The target was the DUF6314 domain-containing protein from Rhodobacterales.

Target sequence: MLTLADFAGTWRLHRTIEDHLGPPGRFEGVASLRPEGDGLRYREDGVLRLGDGPAMAAHRDYLWHHAGDLIEVRFPDGRPFHAFRPEGCAPGTDHPCGLDLYRVTYDVTAWPAWGTEWVVTGPAKDYRMRSAYRRA

Starting nanobody, numbered sequentially along the chain: EVQLQASGGGLVQPGGSLRLSCAASGITVEYFIMSWYRQAPGKQREVVATIINDDNIHYQDSVEGRFTISRDMAKNTVYLQMNSLKPEDTAVYFCNARSAYYERLNYWGQGTQVTVSS

The predicted pose of the binder on its target:
């Protein structure tokens, strides 16, 4: 079973978006997990392309901490997002947000390559996002 | 650079009509969730209409049946047709574009004033 420290460092990130309500998307970039307090700060930076549209710089941040055997992920303001077990290929905890539902799966079976899949549903959202991470 | 340029506001009598336009550059309106918001003095900004695609359009209850959101892909422009205007519709109207995927990809136009007075 991996620990929080195993994720520290810099990762090349490739992401695809399959959307029932919009265009296909791709993201290419870099994610970093760096010590902050008693956890890690996750930051991704890269370029998003939706359909045949223009390239758009995009980024986001999260806070990662141990929560027993789990890794808890929070938004930068400290609000909870989800938690996952860093072992095998398993679902993390769901994140309801208003009328939207964010469901995630983490796959660490090919470590140090790892990935996530988000399935997001709601009145204005119906998409699947797959992310692949490899050490930079 | 992303720019959203809202226009078409003005002064109208109750029962009148206006058409607001939001011309976008730096994004493709087809690929973003496009909304019109409004803000009356002393009130919070509120969503009026949202278009995800031509089959997925949402309106605030108070404007449904009177307002129509639409888009022109060739002009990369979103419209708000406002009919049967009431004094309660008086506000600054704002165009918004946001990504479903990255919350920080969220852009606002400058407001256009709509005044409905007898």
């Amino acid at each position: 079973m991996l620990t929080l420290a195993d994720f520290a460092g810099t990762w090349r990130l490739h992401r695809t978006i399959e959307d029932h309500l919009g265009p296909p998307g791709r993201f290419e970039g870099v994610a970093s997990l760096r010590p902050e307090g008693d956890g890690l700060r996750y930051r991704e930076d890269g370029v998003l392309r939706l359909g045949d549209g223009p390239a758009m710089a995009a980024h986001r941040d999260y806070l990662w901490h141990h929560a027993g055997d789990l890794i808890e992920v929070r938004f930068p303001d400290g609000r909870p997002f989800h938690a996952f077990r860093p072992e095998g290929c398993a679902p993390g905890t769901d994140h309801p947000c208003g009328l939207d539902l964010y469901r995630v799966t983490y796959d660490v079976t090919a470590w140090p390559a790892w990935g996530t899949e988000w399935v997001v549903t709601g009145p204005a959202k119906d998409y699947r996002m797959r992310s692949a991470y490899r050490r930079a | 650079e992303v720019q959203l340029q809202a226009s078409g506001g003005g002064l109208v009598q109750p029962g009148g009509s206006l058409r607001l336009s939001c011309a976008a550059s730096g994004i493709t309106v087809e690929y973003f969730i496009m909304s019109w918001y409004r803000q009356a003095p002393g009130k919070q900004r509120e969503v009026v209409a949202t278009i995800i695609n031509d089959d997925n359009i949402h309106y605030q209850d108070s404007v449904e049946g009177r307002f129509t959101i639409s888009r022109d892909m060739a002009k990369n422009t979103v419209y708000l047709q406002m009919n049967s205007l009431k004094p309660e519709d008086t506000a600054v109207y704002f165009c918004n574009a946001r990504s479903a995927y990255y919350e920080r990809l969220n852009y606002w136009g400058q407001g256009t004033q709509v005044t409905v007075s007898s």

Every structure and outcome here was computed, and no binding was ever measured.

The first mutant carried N56R in the binder's CDR2. Predicted verdict: a large gain. N56 had only grazed target L21 and P123, whereas the longer arginine lay against L21 and hydrogen-bonded to the P123 backbone. Binder H58 also engaged P123, and binder A100 met target K125, so the extra reach probably helped seat the binder along this target loop. This mutant became the current lead.

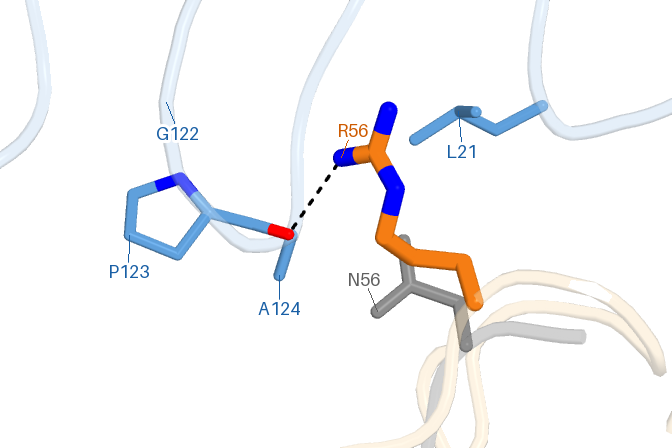
N56R beside target L21, G122, P123 and A124, with the old side chain in gray, the new one in orange and target residues in blue. Here and below, any dashes link polar atoms that lie close in one sampled model; only those that persist from model to model count as bonds in the text.

Per the model, Y101M in CDR3 probably impaired recognition of the target severely. The tyrosine had nestled among target I17, D19, L50, Y127 and M129, hydrogen-bonding to D19 and, through its own backbone, to R60. Methionine lost L50 and both bonds, while binder H58 and A100 lost bonds of their own. A flexible chain seemed a poor substitute for a flat ring, and the swap was dropped.

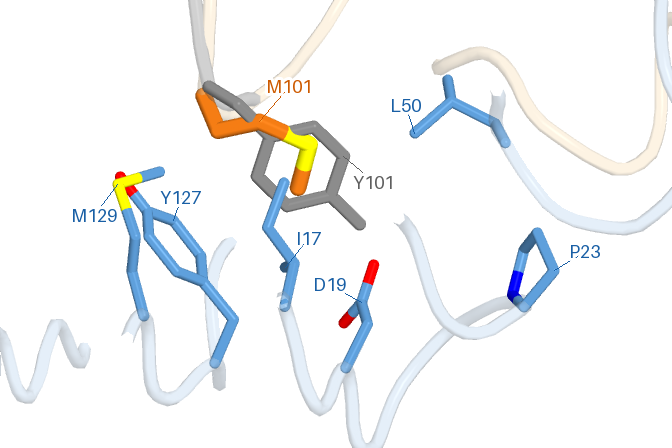
Y101M with target I17, D19, L50, Y127 and M129.

R104N in CDR3 was expected to raise affinity for the target. Arginine had rested on target H59 and hydrogen-bonded to it. Asparagine kept the packing and bonded to the backbone of A57 and H59, perhaps because a short amide suited the exposed edge of this strand. The swap joined N56R in the current lead.

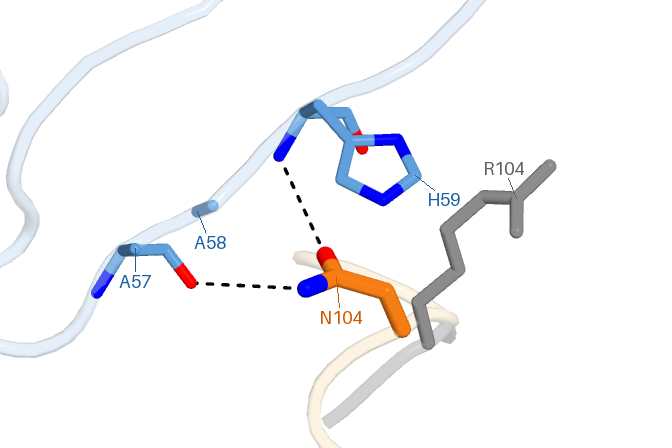
R104N with target A57, A58 and H59.

Next came Y102W in CDR3. Predicted verdict: a large loss. The tyrosine had hydrogen-bonded to target R15 and E44 while lying against F27, L48, A58, H59 and R60. Tryptophan touched more residues and still bonded to E44, but gave up the bond to R15. The extra contacts apparently could not make up for a poorer fit to that charged pair, so the tyrosine stayed.

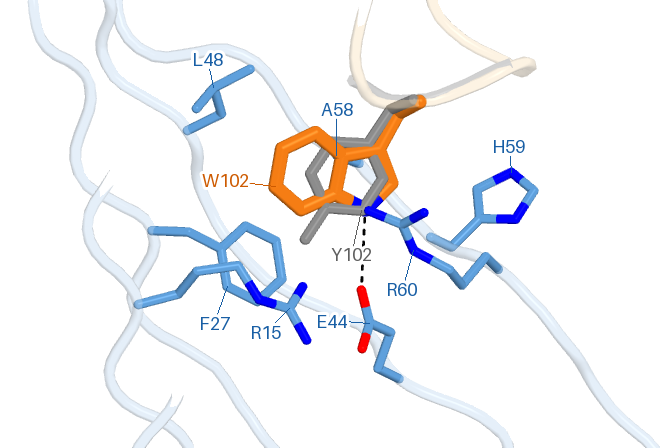
Y102W with target R15, F27, E44, L48 and R60.

According to the model, Y101F probably left recognition of the target intact. Phenylalanine kept all of the tyrosine's packing and the backbone bond to target R60. The bond to D19 disappeared, as did binder A100's bond to target Y127, at little apparent cost. Here the ring seemed to matter more than the hydroxyl. With nothing gained, the current lead kept Y101.

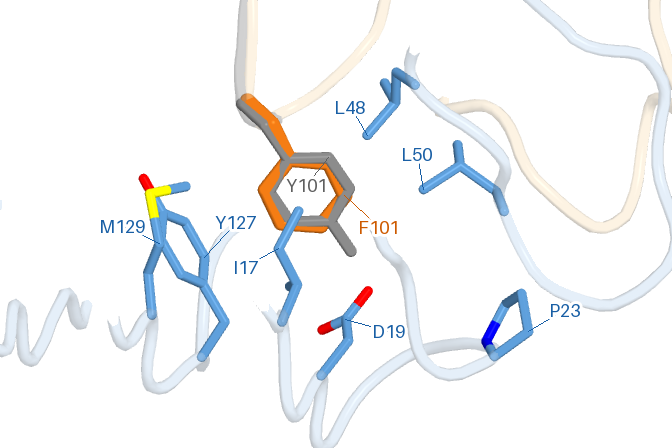
Y101F with target I17, D19, L50, Y127 and M129.

Y102F in the binder was expected to lower affinity. The ring packed as before, but without a hydroxyl it bonded to neither target R15 nor E44, and binder N104 lost its bond to A57. The same small deletion that was tolerated one position earlier thus carried a cost, probably because it deprived two charged groups of a partner. It was not kept.

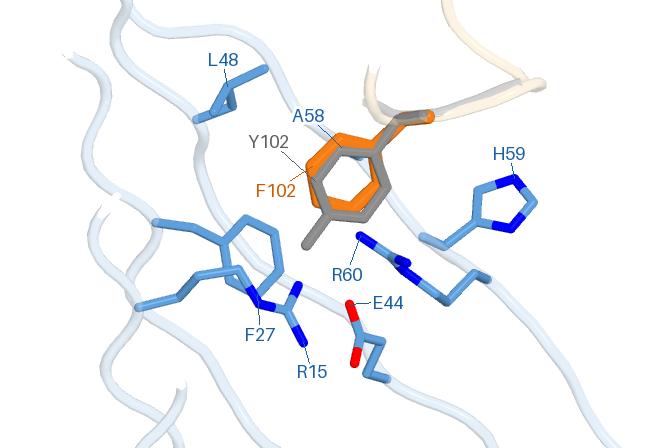
Y102F with target R15, F27, E44, L48 and R60.

The next mutant had N53D in CDR2. Computed verdict: a loss. Asparagine had hydrogen-bonded to the backbone of target L21, whereas aspartate made no lasting contact, and binder Y31, I52 and H58 each lost a contact too. An amide can donate a hydrogen bond to a backbone carbonyl and a carboxylate cannot, which may explain the difference. N53 remained.

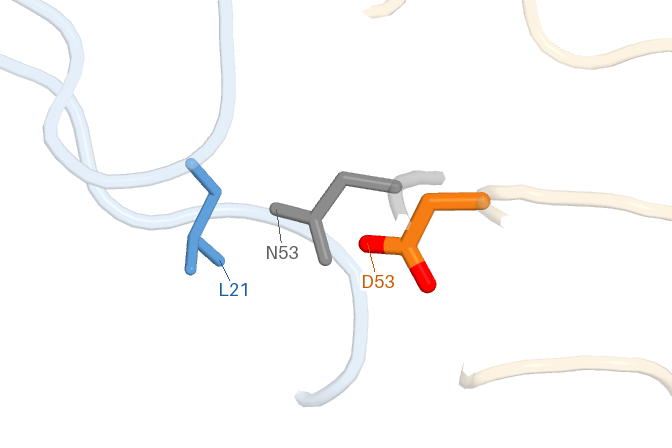
N53D beside target L21.

Per the model, I52T in CDR2 probably weakened recognition greatly. Isoleucine had sat against target L21 and A124, and the smaller, more polar threonine held on to neither. Binder R56 also came off L21, and H58 lost its bond to P123. This suggested that the hydrophobic side chain supported its neighbours as well as making its own contacts. The swap was discarded.

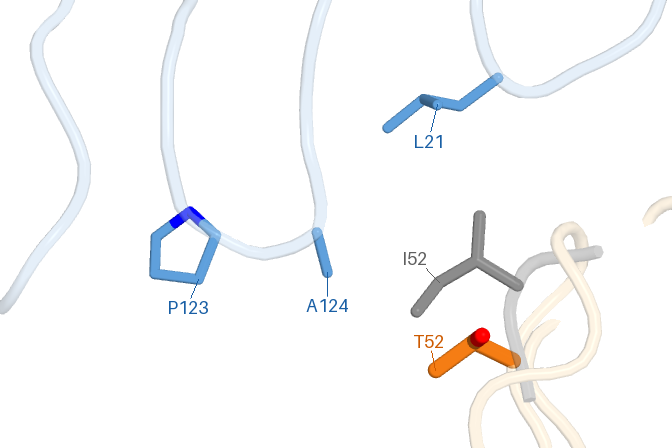
I52T with target L21, P123 and A124.

I52L was expected to reduce affinity, by a plain rather than large margin. Leucine left target L21 and only brushed A124, and binder N53 and R56 lost their hold on L21 as well. Since leucine matches isoleucine in size and threonine shares its branch point, the site seemed to need both hydrophobic bulk and branching close to the backbone. I52 was retained.

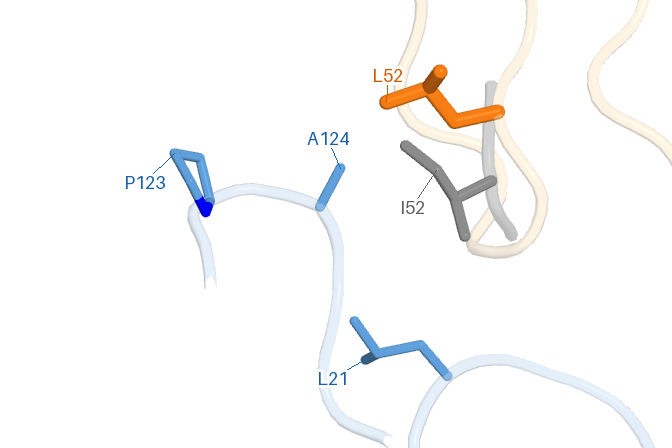
I52L with target L21, P123 and A124.

One mutant combined Y31W and F32L in CDR1 with Y102L in CDR3. Predicted verdict: a large loss. Binder Y31 had touched target P23, L50, G51 and G53 and bonded to D52, but tryptophan kept only P23. L32 gave up the phenylalanine's contact with target M56 and merely skimmed L50. L102 made no bonds to R15 or E44 and lay instead against R60, W118, M129 and the target's own Y102, suggesting a shifted pose. No single swap could be blamed, and none was carried forward.

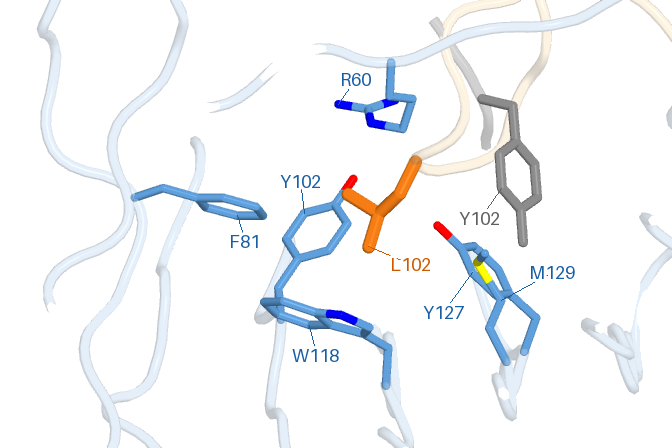
Y102L, with the old binder laid onto the new pose, among target R60, Y102, W118 and M129.

In the model, L105I in CDR3 probably left recognition about the same. Leucine had rested on target M56, and isoleucine reached L48 as well. Either hydrophobic shape seemed acceptable here, and the current lead kept L105.

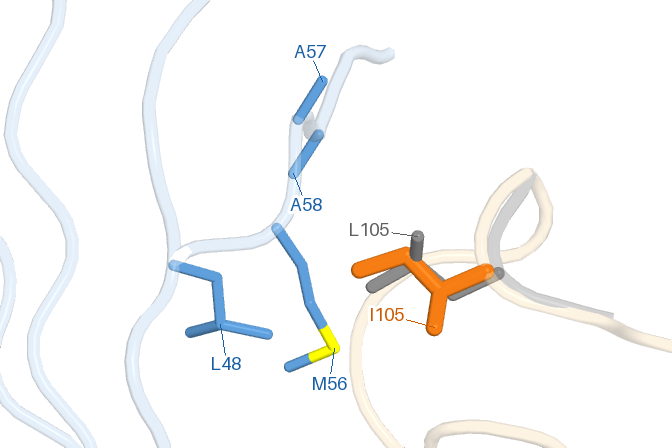
L105I with target L48, M56, A57 and A58.

Y102H in the binder was expected to lower affinity sharply. Histidine kept a bond to target R15 but lost the one to E44, along with the packing on F27 and H59. Binder Y31 also let go of target G51 and D52. The smaller ring was probably too short to fill the site and bridge both charged residues, so Y102 stayed.

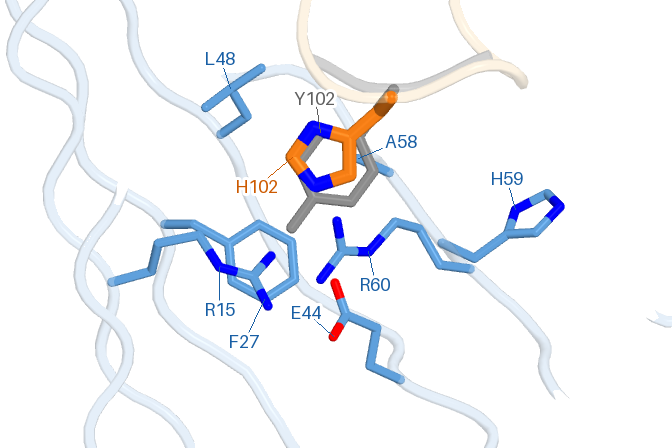
Y102H with target R15, F27, E44, L48 and H59.

Y31H in CDR1 was tried together with D54E and D55E in CDR2. Computed verdict: a gain. Histidine stayed against target P23 and L50, left G51 and G53, and traded the tyrosine's bond to D52 for one to the L50 backbone. Binder positions 54 and 55 made no persistent target contact before or after. The contacts did not clearly explain the gain, and no swap was tested alone, so none could take the credit. All three entered the current lead.

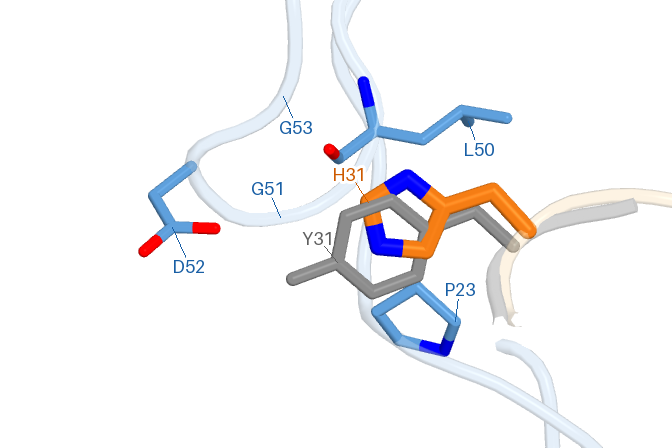
Y31H with target P23, L50, G51, D52 and G53.

Per the model, Y101W probably impaired recognition badly. Tryptophan touched the same residues as tyrosine, but lost the bond to target D19 and the backbone bond to R60, and binder A100 came away from target Y127. Phenylalanine had kept the R60 bond while methionine had not, so a six-membered ring may have been what held the CDR3 backbone in place. The swap was rejected.

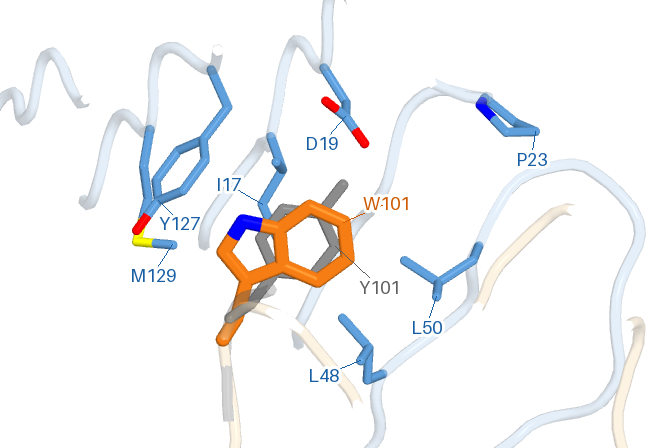
Y101W with target I17, D19, L50, Y127 and M129.

T28I in CDR1 was expected to raise affinity. Threonine had hardly reached target P54, whereas isoleucine settled against it. A larger nonpolar side chain plausibly made a better partner for the proline ring, and the swap was kept.

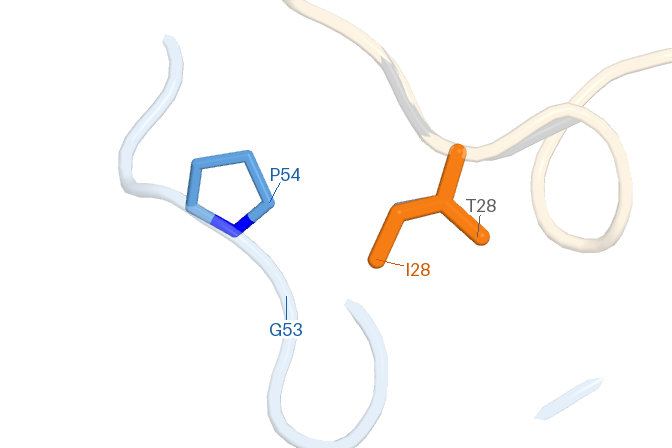
T28I with target G53 and P54.

That mutant was the best design overall, carrying T28I, Y31H, D54E, D55E, N56R and R104N. It was predicted to be far better than the starting nanobody, and its interface was modelled with confidence.

Final sequence: EVQLQASGGGLVQPGGSLRLSCAASGIIVEHFIMSWYRQAPGKQREVVATIINEERIHYQDSVEGRFTISRDMAKNTVYLQMNSLKPEDTAVYFCNARSAYYENLNYWGQGTQVTVSS

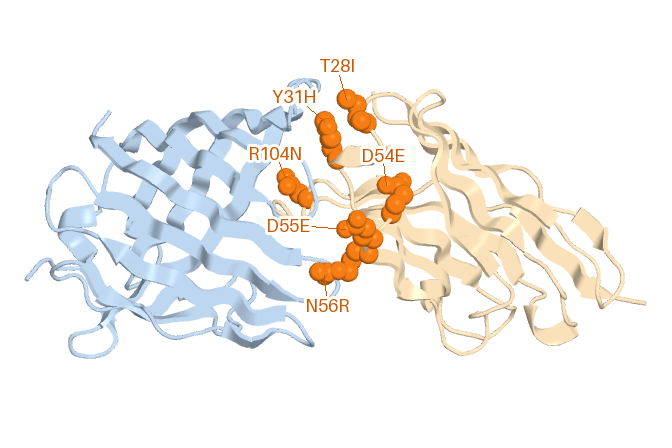
The whole final complex, with the target in pale blue, the binder in pale orange and the side chains that differ from the start as orange spheres.

Taken together, the predictions favored two aromatic anchors in CDR3. Binder position 102 needed tyrosine, with its ring against target F27, L48 and R60 and its hydroxyl bridging R15 and E44. Position 101 accepted tyrosine or phenylalanine among target I17, L50, Y127 and M129. Nearby, asparagine at 104 was preferred to arginine against target H59, although its hydrogen bonds did not persist in the final model, and 105 took leucine or isoleucine.

In CDR2, the predictions favored isoleucine at 52 against target L21 and A124, asparagine at 53 for the L21 backbone, and arginine at 56 reaching the G122 and P123 backbone alongside binder H58. In CDR1, they favored isoleucine at 28 on target P54, with F32 retained on M56, while H31 had support only in combination with E54 and E55. The swaps to avoid were tryptophan at either anchor, methionine at 101, phenylalanine or histidine at 102, aspartate at 53, and threonine or leucine at 52.